# Mutating a nanobody against an SDR family oxidoreductase

The target is an SDR family NAD(P)-dependent oxidoreductase from Gammaproteobacteria.

Target sequence: MKMDSLSNKVVWITGASSGLGKALAQECASKGAQVVLSARRFEALENVRISLKEPDQHISIVMDITDEAQVRHAYDQVLAEKGRVDWLINNAGLSQRALIADTTMQTERA

Starting nanobody, numbered sequentially: DVQLQASGGGSVQAGGSLRLSCVASQNISDFEKVGWYRQVPGSQRERVALIYEDKPYYAGSVEGRFTISRDNAKNSIYLQMNNLKPEDSAVYYCRAQDFYAYWGQGTQVTVSS

Computed backbone of the complex, before any changes:
Amino acid sequence: MKMDSLSNKVVWITGASSGLGKALAQECASKGAQVVLSARRFEALENVRISLKEPDQHISIVMDITDEAQVRHAYDQVLAEKGRVDWLINNAGLSQRALIADTTMQTERA
Amino acid sequence: DVQLQASGGGSVQAGGSLRLSCVASQNISDFEKVGWYRQVPGSQRERVALIYEDKPYYAGSVEGRFTISRDNAKNSIYLQMNNLKPEDSAVYYCRAQDFYAYWGQGTQVTVSS
Repeated sequence: MKMDSLSNKVVWITGASSGLGKALAQECASKGAQVVLSARRFEALENVRISLKEPDQHISIVMDITDEAQVRHAYDQVLAEKGRVDWLINNAGLSQRALIADTTMQTERA
Repeated sequence: DVQLQASGGGSVQAGGSLRLSCVASQNISDFEKVGWYRQVPGSQRERVALIYEDKPYYAGSVEGRFTISRDNAKNSIYLQMNNLKPEDSAVYYCRAQDFYAYWGQGTQVTVSS
């Protein structure tokens, strides 16, 4: 079993504040990833972040994925804080995949 | 354009306190998030504290020791840092965010053991 494959990876998860998105965040953090959590409510995202392994390694970014300008702003913020995005898990929706594809990293399909 | 001017850094013994100030060129109340970040050379800039919708949020490493506040009348954001530890040594940057994020120039905090 390969357990540490996400070390050094920055994984961005949309729809991350509950349900499948929260579970994906927990899995990625357990494998050593730095997780970027996005959803519409900051407090809900922070509740997830503090529940993750090494919570200070993760960040919460409020974003409405249907708003292209918010997605671009969020991407700029991720680069400022983490320097890269290795994977995008678009749990909230797929409409913004083209905007994220410029990150140069493989997009994980759901 | 928004300008942020950070000050209040300096050298202090472990266990000591410092208060950082950040003055904005525009109404600080216009920003969705205001906060403080810190960076050691060779590392990523990490979030220390922020205010979002009038609620403060802290990194786990500083909770209980640092207090962020905002004074809208003075267009200022503050970080009260108590019980400082050597690992708190870094350049501290204030940040204000609406549609765009704006950064201060940083102020050095050095904590000697």

All structures here are computed, so every effect on binding is a prediction rather than a measurement.

1. Problem: What do Y52R and Y57I, both in the nanobody's CDR2, do to the starting design, our first incumbent? Solution: They are expected to hurt. Both tyrosines pack against the target's Phe42, and Tyr57 also meets Glu46 on the same helix. The variant has no reliable pose, perhaps because neither replacement offers a ring to Phe42.

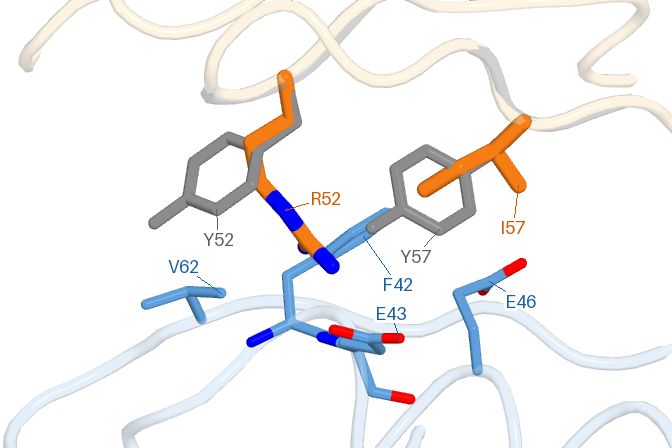
Y57I and Y52R laid onto the incumbent's pose near target Phe42, Glu43, Glu46 and Val62, with old side chains gray, new ones orange and target residues blue. Here and below, any dashes link polar atoms that lie close in one sampled model; only those that persist from model to model count as bonds in the text.

2. Problem: How does the incumbent respond to K55N in CDR2 with Q97L in CDR3? Solution: The modelled interaction gets weaker. Lys55 forms a salt bridge with target Glu43, and Gln97 hydrogen-bonds to target Gln77. Asparagine lacks the charge and leucine the polar group, but with the new pose uncertain, neither loss can be singled out.

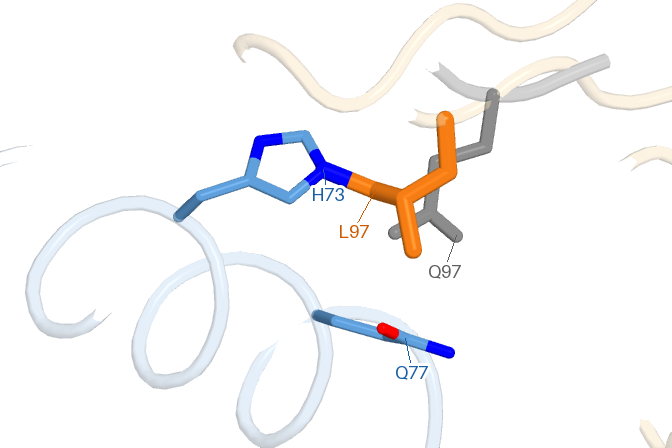
Q97L beside target His73 and Gln77.

3. Problem: What follows from Y52D together with F99L in CDR3? Solution: The pair is predicted to destabilize the complex, and no convincing pose emerges. Aspartate puts a small, charged group where Tyr52 lay against target Phe42. Phe99 packs on target Ala69 and hydrogen-bonds through its backbone to His73; leucine could keep that bond in principle, but would pack differently.

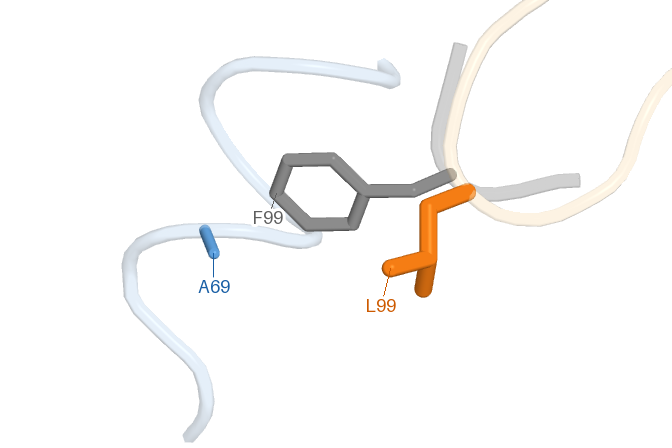
F99L laid onto the incumbent's pose near target Ala69.

4. Problem: How do the adjacent CDR2 mutations Y57K and Y58F fare? Solution: They are expected to reduce affinity. Tyr58 only grazes target Arg49, so losing the Tyr57 ring from target Phe42 and Glu46 seems the likelier cause. Lysine could pair with a glutamate, but the model settles on no pose that would show it.

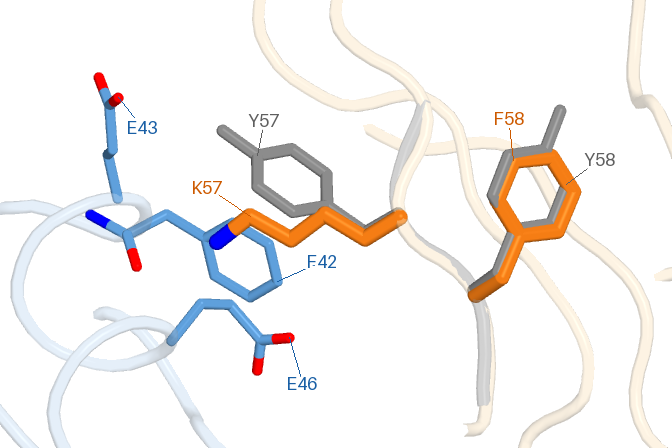
Y57K and Y58F laid onto the incumbent's pose near target Phe42, Glu43 and Glu46.

5. Problem: What does D98T in CDR3 do alone? Solution: In this background it is expected to hurt. Asp98 has no lasting contact with the target, yet the variant cannot be placed with confidence. The contacts do not explain this.

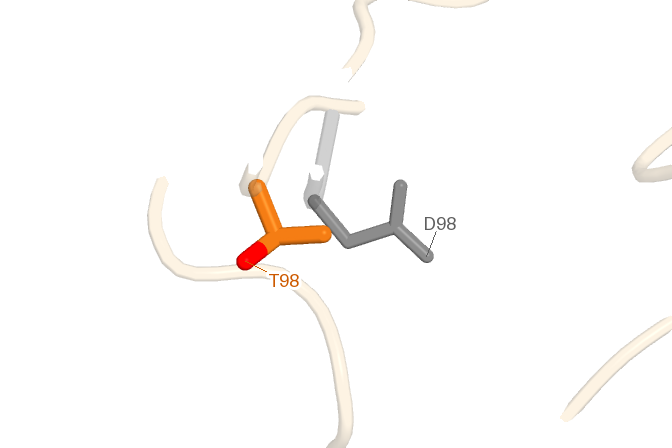
D98T, with no target residue close enough to draw.

6. Problem: What happens when Y52R is paired with Y58N? Solution: The modelled interaction gets weaker, and the pose is unreliable. Both tyrosine rings go, one from target Phe42 and one from a marginal contact with Arg49. Tyr57 remains this time, so keeping it is not enough to offset these mutations.

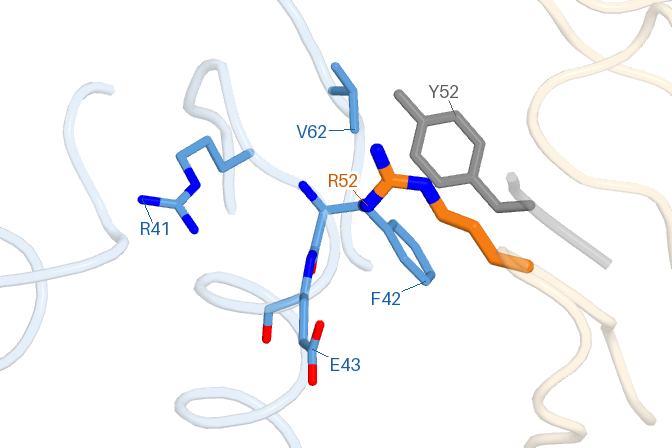
Y52R near target Arg41, Phe42, Glu43 and Val62.

7. Problem: How does Y52N with Y58W compare with the incumbent? Solution: Affinity is expected to fall. Asparagine is short and polar, probably a poor substitute for Tyr52 against target Phe42, while tryptophan adds bulk where Tyr58 brushed Arg49. No trustworthy pose shows which matters more.

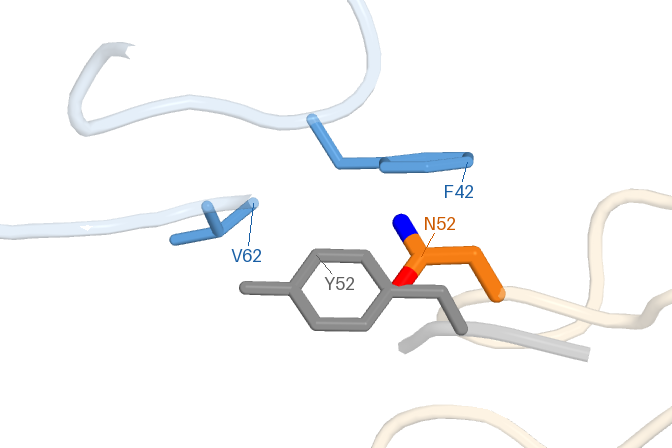
Y52N near target Phe42 and Val62.

8. Problem: What is the effect of K55S with Q97N? Solution: These mutations are predicted to destabilize the complex, leaving its geometry uncertain. Serine cannot reproduce the salt bridge from Lys55 to target Glu43. Asparagine keeps the amide that Gln97 offered to target Gln77, but with a shorter reach. Either change could be responsible.

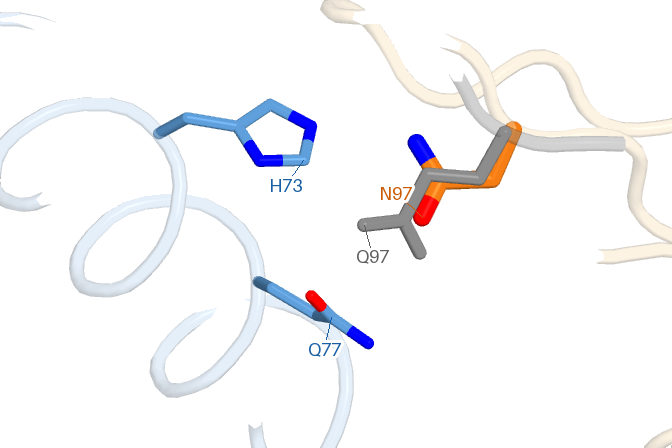
Q97N beside target His73 and Gln77.

9. Problem: What comes of Y52V and Y57M together? Solution: They are expected to hurt, and the variant finds no dependable pose. Both replacements are hydrophobic, but neither has the flat face that the tyrosines present to target Phe42. This suggests that shape matters here as well as greasiness.

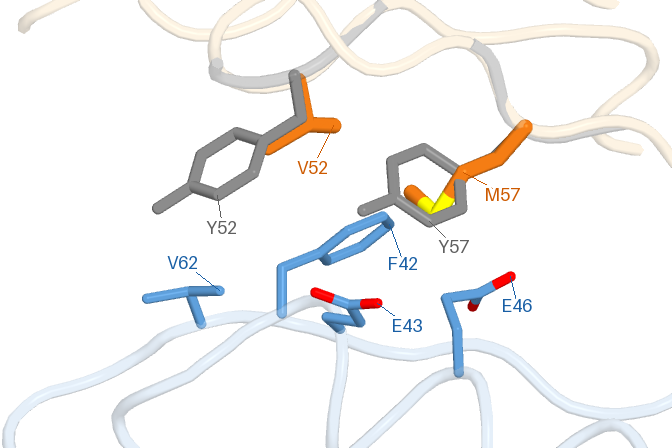
Y57M and Y52V laid onto the incumbent's pose near target Phe42, Glu43, Glu46 and Val62.

10. Problem: What do Y57F and Q97Y do in combination? Solution: The modelled interaction gets weaker. Position 57, which meets target Phe42 and Glu46, loses only a hydroxyl, while a bulky ring replaces the amide bonded to target Gln77. The pose is doubtful and the two effects cannot be separated, so the starting design remains the incumbent.

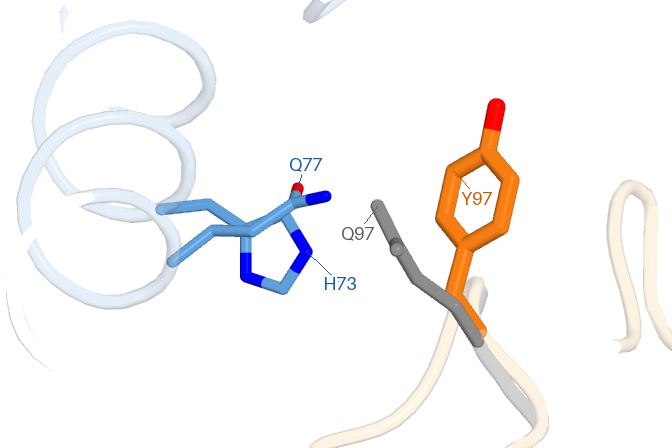
Q97Y laid onto the incumbent's pose near target His73 and Gln77.

11. Problem: What about K33E in CDR1 with Q97F? Solution: The pair is expected to enhance affinity greatly, and this variant becomes the incumbent. Lys33 grazed target Ser60 and Gln77, whereas Glu33 makes no stable contact. Phe97 gives up the hydrogen bond to Gln77 and lightly touches target His73.

Elsewhere, the nanobody's Arg47 gains packing on target Ile59 and Glu81, and its Tyr52 on Val62. Its Tyr37 loses a hydrogen bond to Glu81, while its Leu50 and Arg95 stop packing on Phe42 and Gln77, respectively. The benefit may come from this reseating of the interface, and neither mutation can be credited alone.

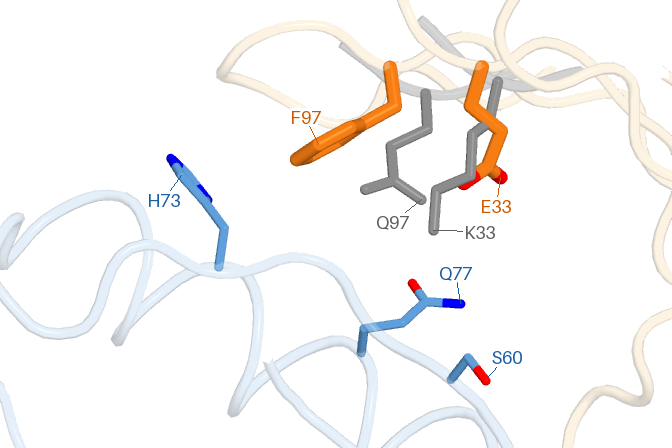
Q97F and K33E with target Ser60, His73 and Gln77.

12. Problem: How does the new incumbent take Y52L with F99Y? Solution: The complex is predicted to be strongly destabilized, with no credible pose. Tyr52 now packs on both target Phe42 and Val62, which leucine may be unable to span. Phe99 bonds to target His73 through its backbone, which tyrosine shares, though the added hydroxyl could also contribute.

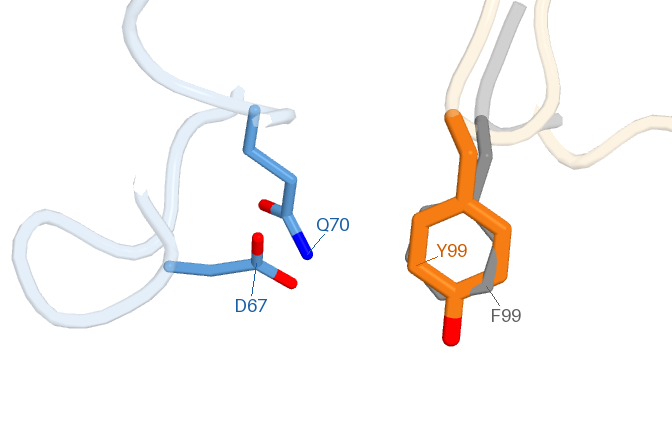
F99Y near target Asp67 and Gln70.

13. Problem: What does the single CDR3 mutation Y100D do? Solution: It is expected to help, and the incumbent now carries it alongside K33E and Q97F. Tyr100 packed against target His73; Asp100 hydrogen-bonds to it instead. A carboxylate is a good acceptor for a histidine NH, which plausibly explains the gain.

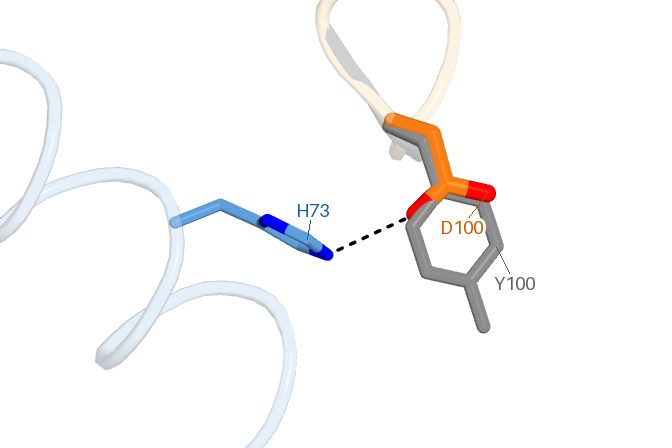
Y100D beside target His73.

14. Problem: What is the effect of F31L in CDR1? Solution: The modelled interaction stays about the same. Neither phenylalanine nor leucine holds a contact with the target here, which fits the neutral result. The incumbent keeps Phe31.

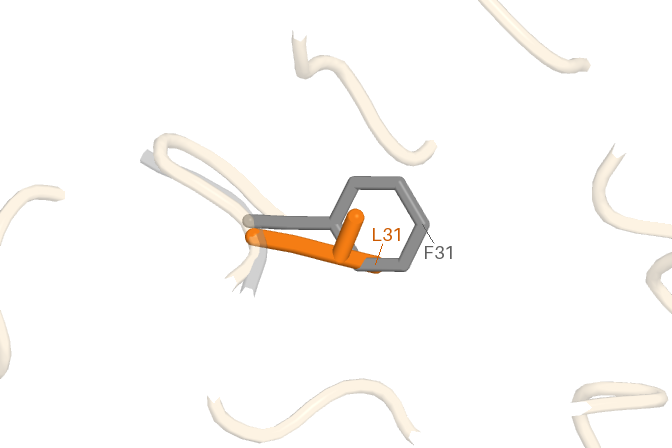
F31L, with no target residue near enough to show.

15. Problem: How does Y57D fare by itself? Solution: It is expected to reduce affinity sharply, and the pose becomes unreliable. The mutation removes the ring packed on target Phe42 and Glu46 and brings a negative charge toward Glu43 and Glu46. Lost packing and repulsion may both contribute.

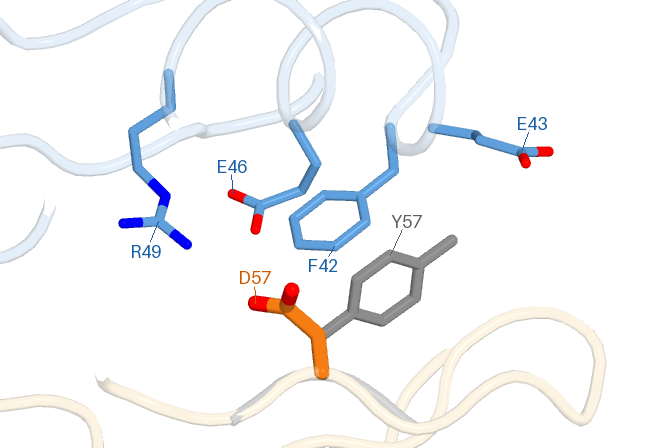
Y57D laid onto the incumbent's pose near target Phe42, Glu43, Glu46 and Arg49.

16. Problem: What results from E32I in CDR1 with E53K in CDR2? Solution: Predicted affinity is essentially unchanged, so neither is kept. Ile32 loses the faint contact of Glu32 with target Val62, and position 53 has no persistent target contact before or after. The nanobody's Leu50 regains its packing on target Phe42, without a net benefit.

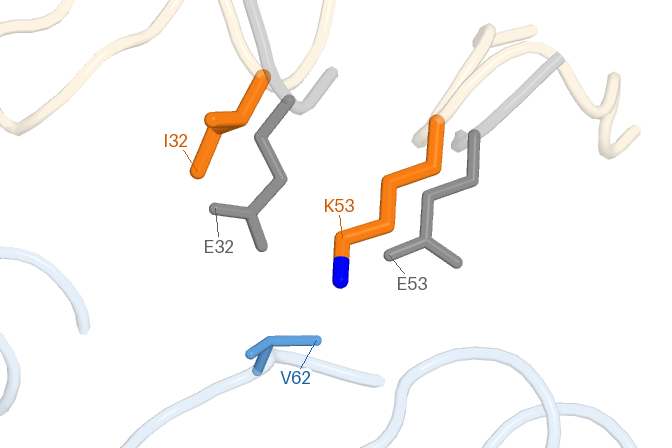
E32I and E53K with target Val62.

17. Problem: What happens when E53K is combined with D98T? Solution: They are predicted to stabilize the complex, and both join the incumbent. Neither position holds a target contact before or after, but Leu50 again packs on target Phe42, as in the other variant containing E53K. Making the nanobody less negative might suit this glutamate-rich surface, although that is only an inference. D98T alone was expected to hurt the starting design, so its effect seems to depend on context.

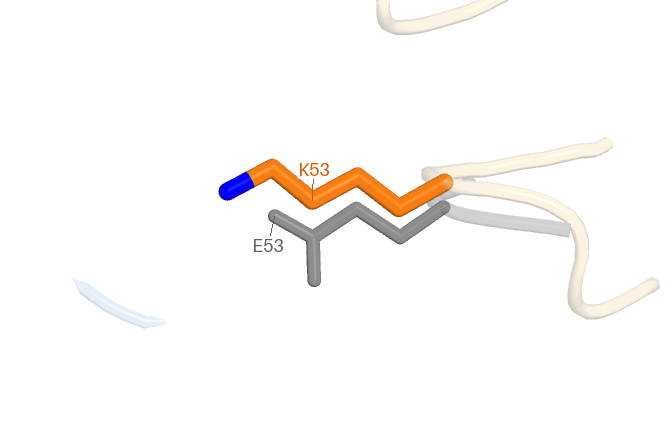
E53K, with no target residue within drawing range.

18. Problem: What do the CDR1 mutations D30N and F31L do together? Solution: The modelled interaction gets weaker, and the incumbent stands. Neither position has a steady target contact, old or new. However, the nanobody's Phe99 loses its backbone hydrogen bond to target His73, while its Trp103 gains packing on Ala80. The effect looks indirect. F31L was neutral on an earlier incumbent, which hints at D30N without isolating it.

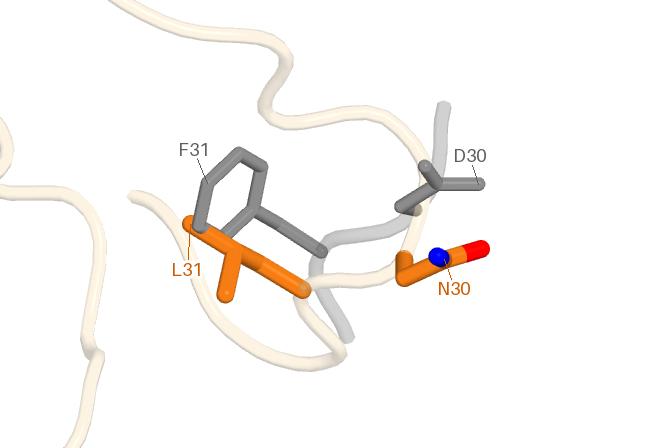
D30N and F31L, with no target residue close enough to draw.

The best design is variant 17, which carries K33E, E53K, Q97F, D98T and Y100D. It is expected to bind far more strongly than the start, and its interface is modelled with confidence.

Final nanobody: DVQLQASGGGSVQAGGSLRLSCVASQNISDFEEVGWYRQVPGSQRERVALIYKDKPYYAGSVEGRFTISRDNAKNSIYLQMNNLKPEDSAVYYCRAFTFDAYWGQGTQVTVSS

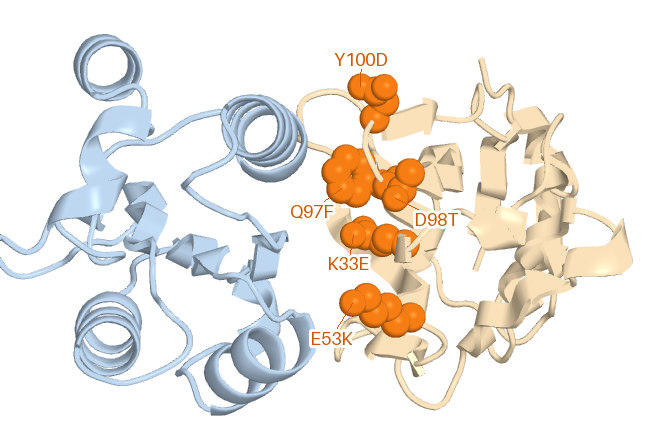
The whole final complex, with the target pale blue, the nanobody pale orange and the side chains that differ from the start as orange spheres.

What does this target want from a binder? Around its Phe42, the predictions favor hydrophobic, largely aromatic cover from CDR2: Leu50, Tyr52 reaching to target Val62, and Tyr57 reaching to target Glu46. Beside them, a positive Lys55 pairs with target Glu43.

Along the target helix bearing His73 and Gln77, the predictions favor a mix of packing and hydrogen bonds. His73 takes a ring from the nanobody's Phe97 and hydrogen bonds from its Asp100 and the backbone of Phe99. Gln77 bonds to the nanobody's Tyr37 and Arg95.

The framework carries much of the rest. Its Arg47 forms a salt bridge with target Glu81, packs on Ile59 and bonds to the Ser60 backbone, so a long, positive side chain appears well suited. Framework Gln44 packs on target Glu81, Lys82 and Gly83, while the backbone of Arg45 bonds to target Ala80, and those of Gly60 and Ser61 to target Asp56. No variant tests these framework positions.

The predictions argue most directly against aspartate at nanobody position 57. They also discourage replacing Tyr52, Lys55 or Phe99, though each is changed only alongside another mutation. Finally, they favor caution with loop residues that make no target contact, since these can move the modelled interaction in either direction.